# Fitting a nanobody to the charged loops of a TatD nuclease

Charged side chains are comfortable in water, so a binder that buries them must offer good partners in return. That was the problem on this TatD family deoxyribonuclease from Bacteroidales, where a largely loop-built site mixes acids and bases with aromatic rings.

Target sequence: MIDSHSHIYSAEFDADRDQVVRRAREAGVTHVILPNENLASLERLAAMHERWPGYVSMTIGLHPEEIGPDYEHELEAMHRKLLAAAACRYVAVGEIGIDLYWDASRRDEQMQALDTQLHWCKEAGIPFIMHCRKGLDECLAVLDNFGEPLPRGVFHSFTGTAAQVEAVRRRGDFYFGVNGIVTFKKSDVPALLPVIGLERILLETDSPYLAPVPKRGTRNESCNIPLVAACVARHLGVSVDEVERATDAGVRDLFFNRREVPHYAGGHDD

Starting nanobody: QVQLVETGGGLVQPGGSLRLSCTASGFTIEDHDMTWYRQAPGKQRELVAVILDDGDKTNYTDSVRGRFTISRDNTKNMVYLQMNSLKPEDTAVYYCNVVGRRSWGQGTQVTVSS

The predicted pose of the binder on its target:
């Protein structure tokens, strides 16, 4: 199983990060995608990629909640890093998008930053990882203005309506991230699973956030992916093995262009 | 504009008690899982307590279990942390937050010292 969206590089894991990775490996998690947040956090992604070669994949991007007055300078610095990078160093441009739920004052700046970073996807030939909260119309407007062909991508942590799934799908053949929210008592995400379809679902945790039932209220970890997978399997009426095969194939298709997903190269220590 | 303002910190002797308050504005806490975090000097921020959106389910880090109680008042849009039997290792800046939000308030300082 693959965790397609985890922030296990964050400072919240500094005390036990290696144990977090070992627990994920023991749970059958074979790879983790690390969505970047800002310029400063790239150092954390790089350190983790160096510590766990072939187990984690790096991304590059400016998260919509990190958009401040000086976002253009930060974008330019990250763009230079992307242009200077060896091929395959970054598997996606992410985490990017629109978040108008907590603060809508930077709507225009978020839309400009999204457009800029979608051009990075086109230049580098890599997909996007989209964050969208109370901003799907703005996201879709940016995609419509970008023009065809659109970059490939995933809409991470999708919690919208069936009509919104169809609106996204009319623009392109995108993936949808499903995390611990699918297990929550008040969640409508289970009803979205048949509308999305198993072949367009990616499993994720969004660690440290959104721990699935029965782990609600704890710090989430990638080792909880099997709980998300079991919930998806139950609601779709398929086996966990079928969920694993389809979602792993989705990660391979989206982030690795159907090449083999990297394996942990393994030091002498685990 | 979303804001979470923490109050009620202070200096207290070991074995003492404090009650922290968190006033939320710009959103309704009732629909969210609410948290308390703390950050001791030179340490990373750590989860202390969570109260789920159904109001009755709570969880705590092991070091505070049985000593701290998280609660909420949805009509006042407030979250509380009752801290009893305080220890020097509880000395930290305490932060209220909502699950899924990446921004932090100023927090409130709790110092446990003789």

Numbering runs sequentially along each chain rather than following an antibody scheme. All structures were computed, and every statement about binding rests on a prediction of the interface, not a measurement. Each candidate was made from, and compared with, the best design so far. Replacements always refer to the binder.

## 1. Arg102Trp

Binder Arg102, in CDR3, formed salt bridges with target Glu37, Glu65 and Asp206 and hydrogen bonds with His7 and His63. With tryptophan there, the modelled interaction became much weaker, and the starting design was kept. The candidate could not be placed reliably. A bulky, neutral ring probably suited this acidic pocket poorly.

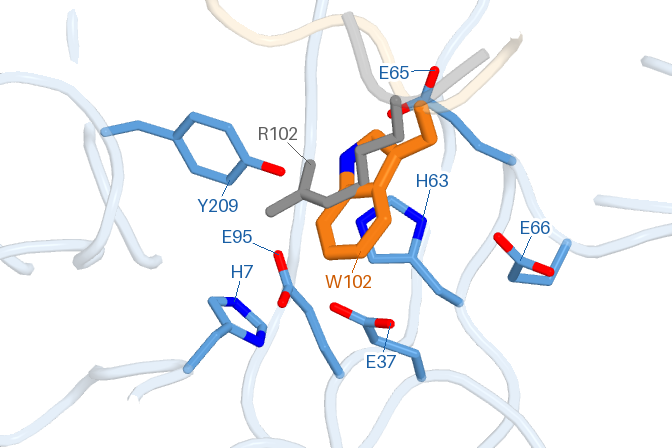
Arg102Trp near target Glu37, His63 and Glu65, with the old side chain gray, the new one orange and target residues blue. Each close-up shows one of several predicted models, with close polar atoms joined by dashes; a bond that most other predictions lack is treated as absent in the text.

## 2. His32Tyr, Gly100Ile and Arg102Ser

Binder His32, in CDR1, hydrogen-bonded to target Tyr101. In CDR3, Gly100 grazed target Glu65, Trp102, Arg133 and Tyr209, while Arg102 occupied the acidic pocket. The modelled interaction weakened sharply, and the candidate was dropped. Its position was uncertain. Serine may have been too short for the pocket, or the larger residues may have crowded their neighbours.

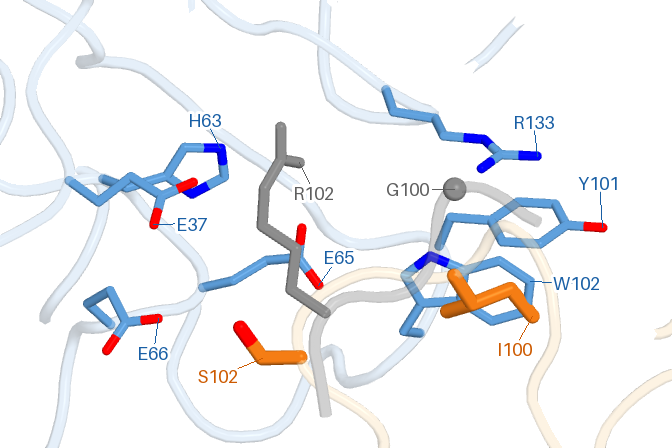
Arg102Ser and Gly100Ile, laid onto the earlier design's pose, near target Glu37, Glu65 and Trp102.

## 3. Phe27Ile, Asp33Lys and Leu52Asn

In CDR1, Phe27 rested against target Trp102 and Asp33 paired with target Arg216, which Leu52 of CDR2 also touched. A much weaker modelled interaction ruled this candidate out. No dependable arrangement emerged. Repulsion between lysine and Arg216 was a plausible cause, though the other replacements may have contributed.

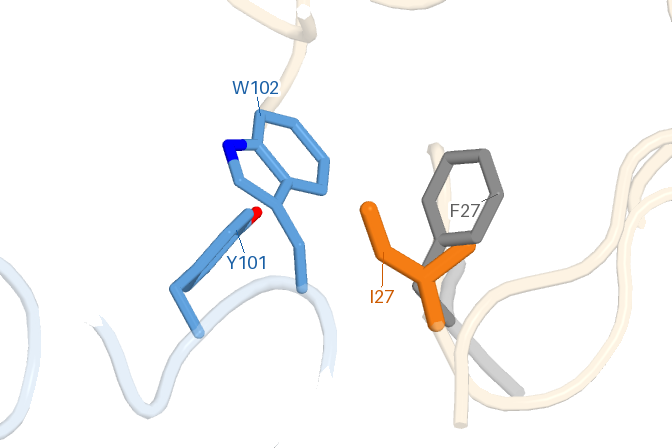
Phe27Ile beside target Tyr101 and Trp102.

## 4. Asp53Gly and Asn59Leu

In CDR2, Asp53 made a backbone hydrogen bond to target Lys186, and Asn59 lay against target Gly217. The modelled interaction got weaker, so neither replacement was kept. Leu59 still met Gly217, while Gly53 only brushed Arg216. Despite new salt bridges elsewhere, glycine may have loosened the loop, or leucine may have suited the polar backbone less well.

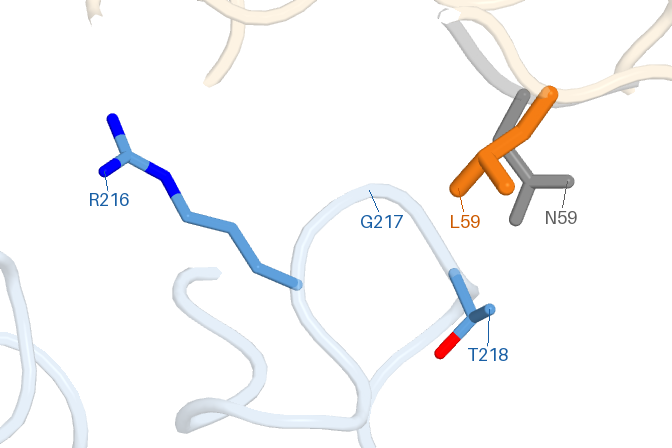
Asn59Leu near target Arg216, Gly217 and Thr218.

## 5. Leu52Thr

Binder Leu52 leaned on target Arg216. Threonine made the modelled interaction stronger, and this became the best design so far. Thr52 kept that contact, binder His32 reached target Trp102, and binder Val99 reached target Tyr209, although the hydrogen bond to Lys186 disappeared. The smaller side chain may have let the loops settle closer.

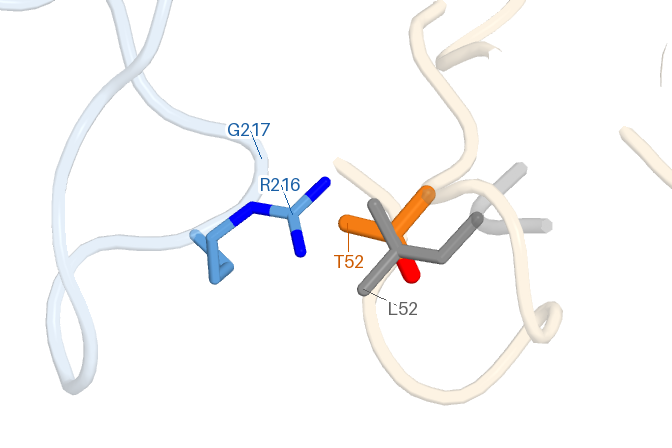
Leu52Thr beside target Arg216 and Gly217.

## 6. Val98Pro and Val99Lys

These CDR3 valines touched target Trp102 and Tyr209, respectively. The modelled interaction strengthened, and both replacements were carried forward alongside Thr52. Pro98 and Lys99 kept the same partners, while framework Tyr37 lost its hydrogen bond to target Glu12. Proline may have stiffened the loop, and lysine's long chain can lie along a ring, but their contributions were not separated.

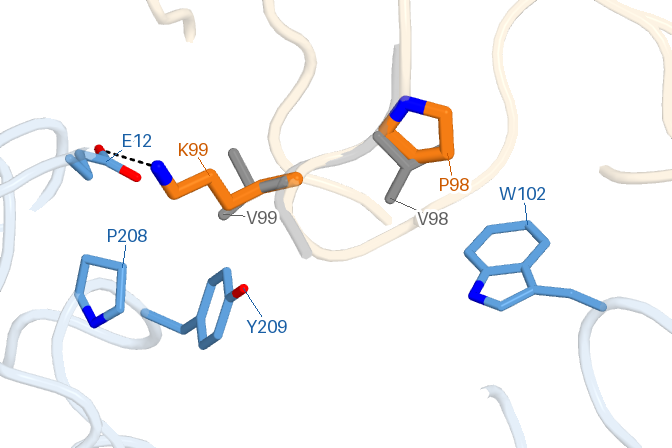
Val99Lys and Val98Pro near target Trp102, Pro208 and Tyr209.

## 7. Arg101Ala

Binder Arg101, in CDR3, lay against target Trp102. Shortening it gave a weaker modelled interaction, so arginine stayed. Ala101 still touched the ring, but presumably could not match arginine's broad surface or the attraction between a cation and an aromatic face.

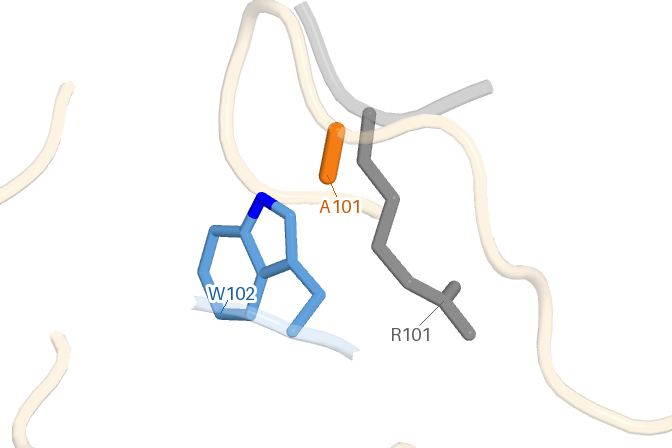
Arg101Ala beside target Trp102.

## 8. Asp56Asn

Binder Asp56, in CDR2, made only glancing contact with target Lys185. The modelled interaction weakened, and the replacement was discarded. Asn56 had no lasting partner, and binder Arg102 lost a salt bridge to target Glu66, though hydrogen bonds appeared elsewhere. Since asparagine is similar in size, the missing charge probably mattered, perhaps through longer-range attraction to Lys185.

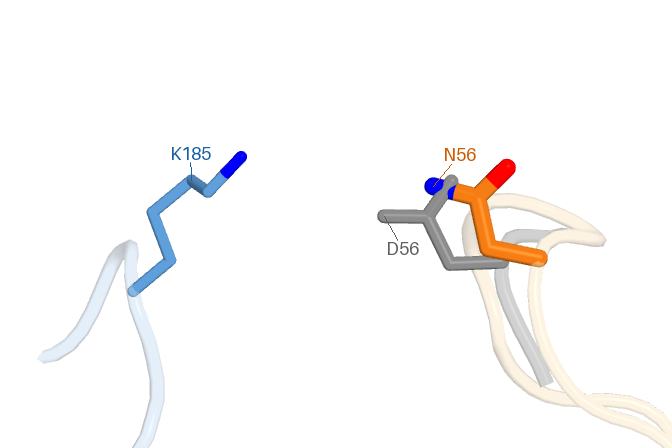
Asp56Asn near target Lys185.

## 9. Phe27Tyr, Asp33Leu and Lys99Glu

Binder Phe27 touched target Trp102, Asp33 paired with target Arg216, and Lys99 lay along target Tyr209. The modelled interaction was about unchanged, and the best design so far stood. Tyr27 and Leu33 kept their neighbours, while Glu99 formed a salt bridge with Arg216 and a hydrogen bond to the backbone of target Leu210. The new acid may have compensated for the one removed.

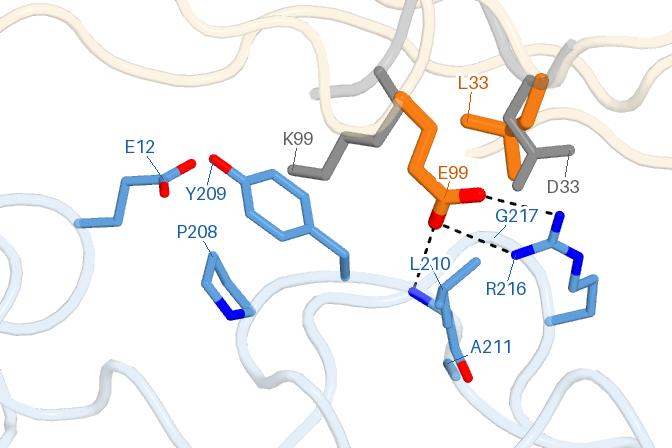
Lys99Glu and Asp33Leu near target Tyr209, Leu210 and Arg216.

## 10. His32Glu and Asp53Ser

Binder His32 contacted target Tyr101 and Trp102, and Asp53 by now paired with target Arg216. Together, the replacements left the modelled interaction essentially level and were not adopted. Glu32 kept histidine's contacts and added a salt bridge to target Arg133. Ser53 scarcely reached Arg216, but binder Asp54 took over the pairing, which may have cushioned the loss.

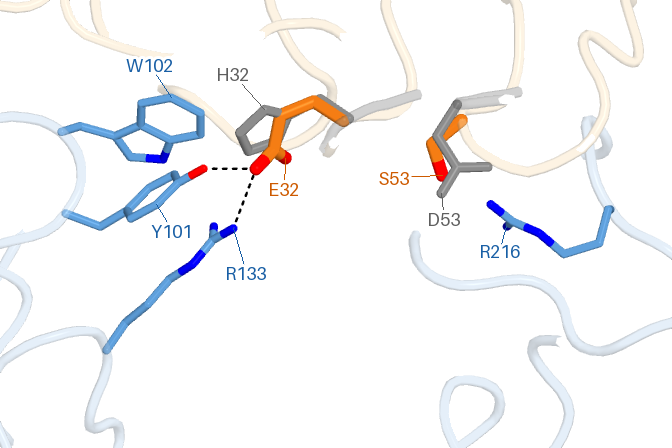
His32Glu and Asp53Ser with target Tyr101, Trp102, Arg133 and Arg216.

## 11. His32Glu

Here only binder His32, the hydrogen-bond partner of target Tyr101, was replaced. Little changed in the modelled interaction, so histidine remained. Glu32 again paired with target Arg133, but the cost of stripping water from both charges may have cancelled the benefit.

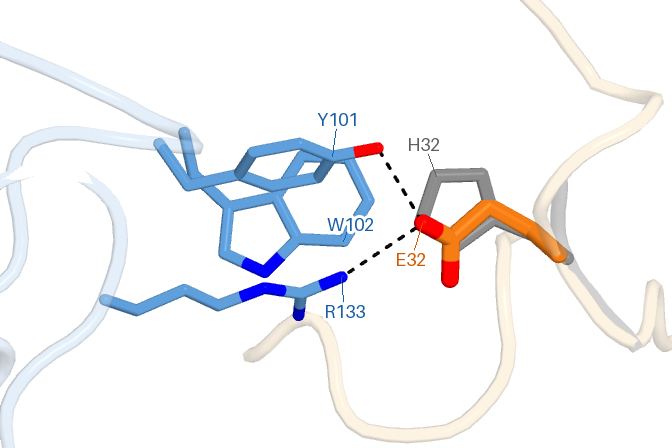
His32Glu with target Tyr101, Trp102 and Arg133.

## 12. Asp33Asn and Arg101Tyr

Binder Asp33 formed a salt bridge with target Arg216, and binder Arg101 rested on target Trp102. This pair made the modelled interaction far weaker and was set aside. Asn33 offered Arg216 a neutral hydrogen bond, and the new tyrosine still met Trp102. Either lost charge could have mattered, and unlike candidate 9, this one supplied no substitute acid.

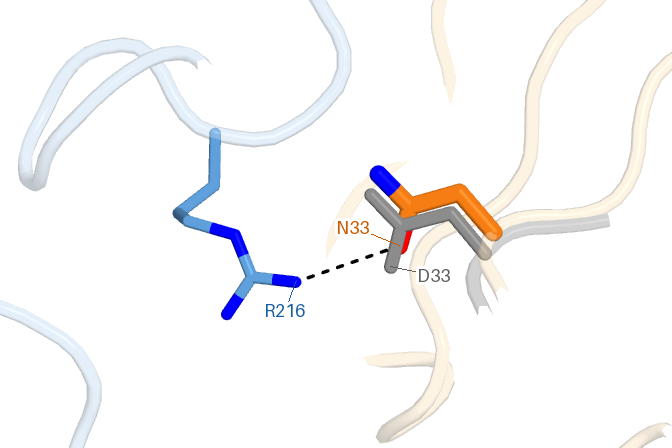
Asp33Asn beside target Arg216.

## 13. Lys57Arg and Pro98Asp

Binder Lys57, in CDR2, touched target Arg216, while Pro98 sat against target Trp102. The modelled interaction fell away steeply, and neither replacement survived. With no trustworthy placement, the cause was uncertain, but aspartate put a charge against a ring that had accepted nonpolar valine and proline.

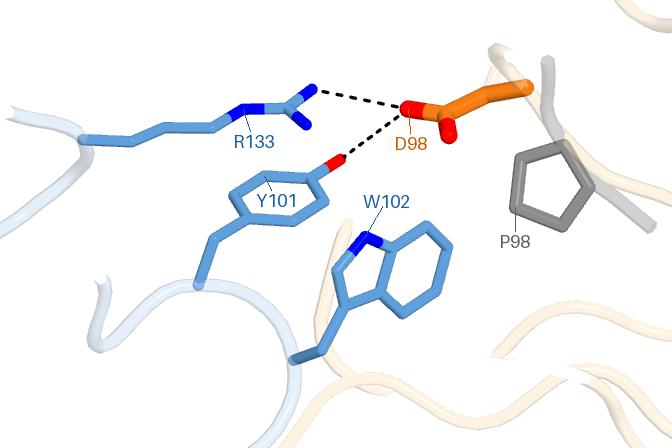
Pro98Asp near target Tyr101, Trp102 and Arg133.

## 14. Asp56Gly and Lys57Ile

Binder Asp56 sat just within reach of target Lys185, and Lys57 lay against target Arg216. The result was a weaker modelled interaction, so both original residues stayed. Ile57 preserved its contact, but Gly56 made none consistently. This fitted a role for the charge of Asp56, without excluding an effect of isoleucine.

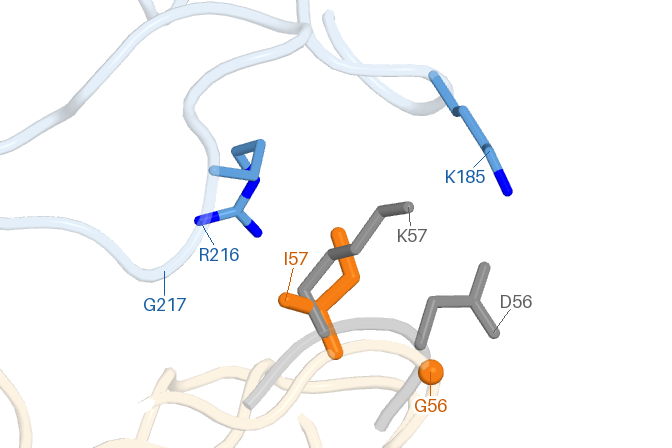
Lys57Ile and Asp56Gly near target Lys185, Arg216 and Gly217.

## 15. Phe27Tyr and Asp56Met

Binder Phe27 bordered target Trp102, and Asp56 lightly touched target Lys185. The modelled interaction became much weaker, and the candidate was dropped. Tyr27 stayed against Trp102, while Met56 found no stable partner. Tyrosine had been tolerated in candidate 9, making methionine the likelier cause, though the contacts did not explain so large a loss.

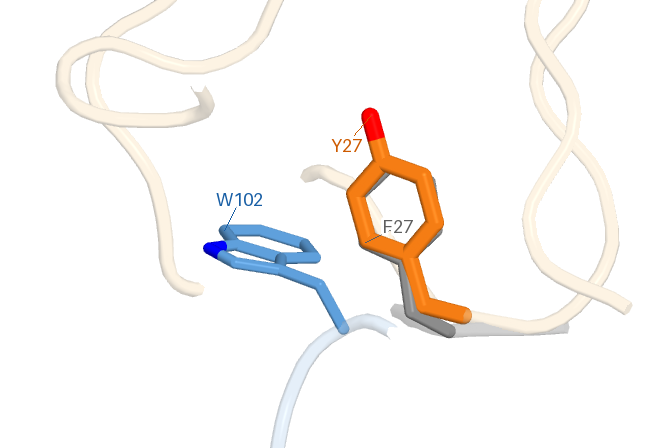
Phe27Tyr beside target Trp102.

## 16. His32Glu, Asp53Ser and Arg102His

Binder His32 touched target Tyr101 and Trp102, Asp53 paired with target Arg216, and Arg102 now bridged to target Glu37, Glu65 and Glu66. The modelled interaction grew stronger, making this the best design so far.

Glu32 and Ser53 behaved as in candidate 10. His102 nestled against target Glu37, His63 and Glu65, with a hydrogen bond to Glu66 and a backbone hydrogen bond to Glu65. Framework Tyr37 and Gln44 also gained hydrogen bonds to target Glu12 and Asp14. Because candidate 10 differed only at position 102, the gain pointed to histidine, at least in this background. Its compact, polar ring may have fitted the pocket at a lower cost in lost water than arginine.

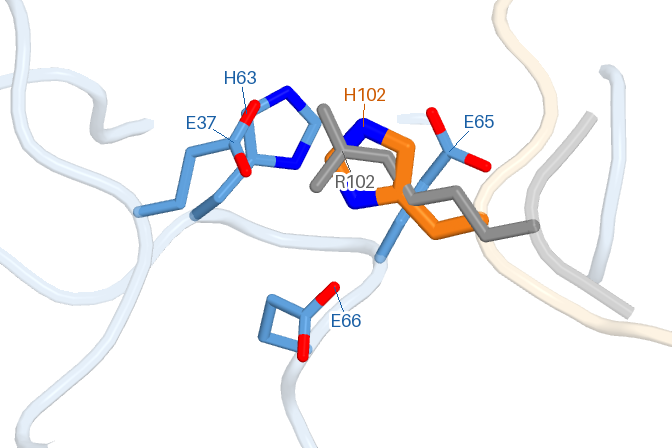
Arg102His among target Glu37, His63, Glu65 and Glu66.

## The final design

Candidate 16 was the best overall, carrying His32Glu, Leu52Thr, Asp53Ser, Val98Pro, Val99Lys and Arg102His. Its interface was confidently predicted, and its modelled interaction was far stronger than that of the starting design.

Final sequence: QVQLVETGGGLVQPGGSLRLSCTASGFTIEDEDMTWYRQAPGKQRELVAVITSDGDKTNYTDSVRGRFTISRDNTKNMVYLQMNSLKPEDTAVYYCNPKGRHSWGQGTQVTVSS

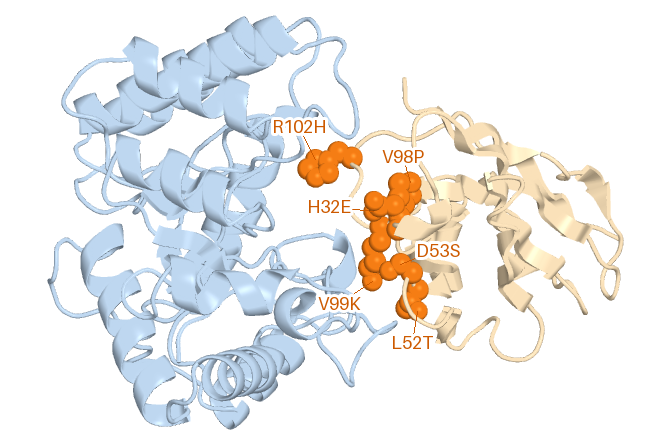
The final complex, with the target pale blue, the binder pale orange and side chains that differ from the start shown as orange spheres.

## What this target wants from a binder

In the acidic pocket around target Glu37 and Glu65, the predictions favored a polar side chain with some reach at binder position 102: histidine in the final background, or otherwise arginine. Around target Trp102, they favored an aromatic residue at binder position 27, a nonpolar one at 98 and arginine at 101. Binder position 32 accepted histidine or glutamate beside target Tyr101, and Lys99 was compatible with target Tyr209.

On the basic side, the predictions favored an acid facing target Arg216, such as binder Asp33, with threonine rather than leucine at 52. They also favored keeping binder Asp56 near target Lys185, despite its slight contact.

The predictions argued against tryptophan at binder position 102, alanine at 101 and removing the charge at 56. Lysine at 33, aspartate at 98 and serine at 102 also looked unfavorable, although each was tried only alongside other replacements.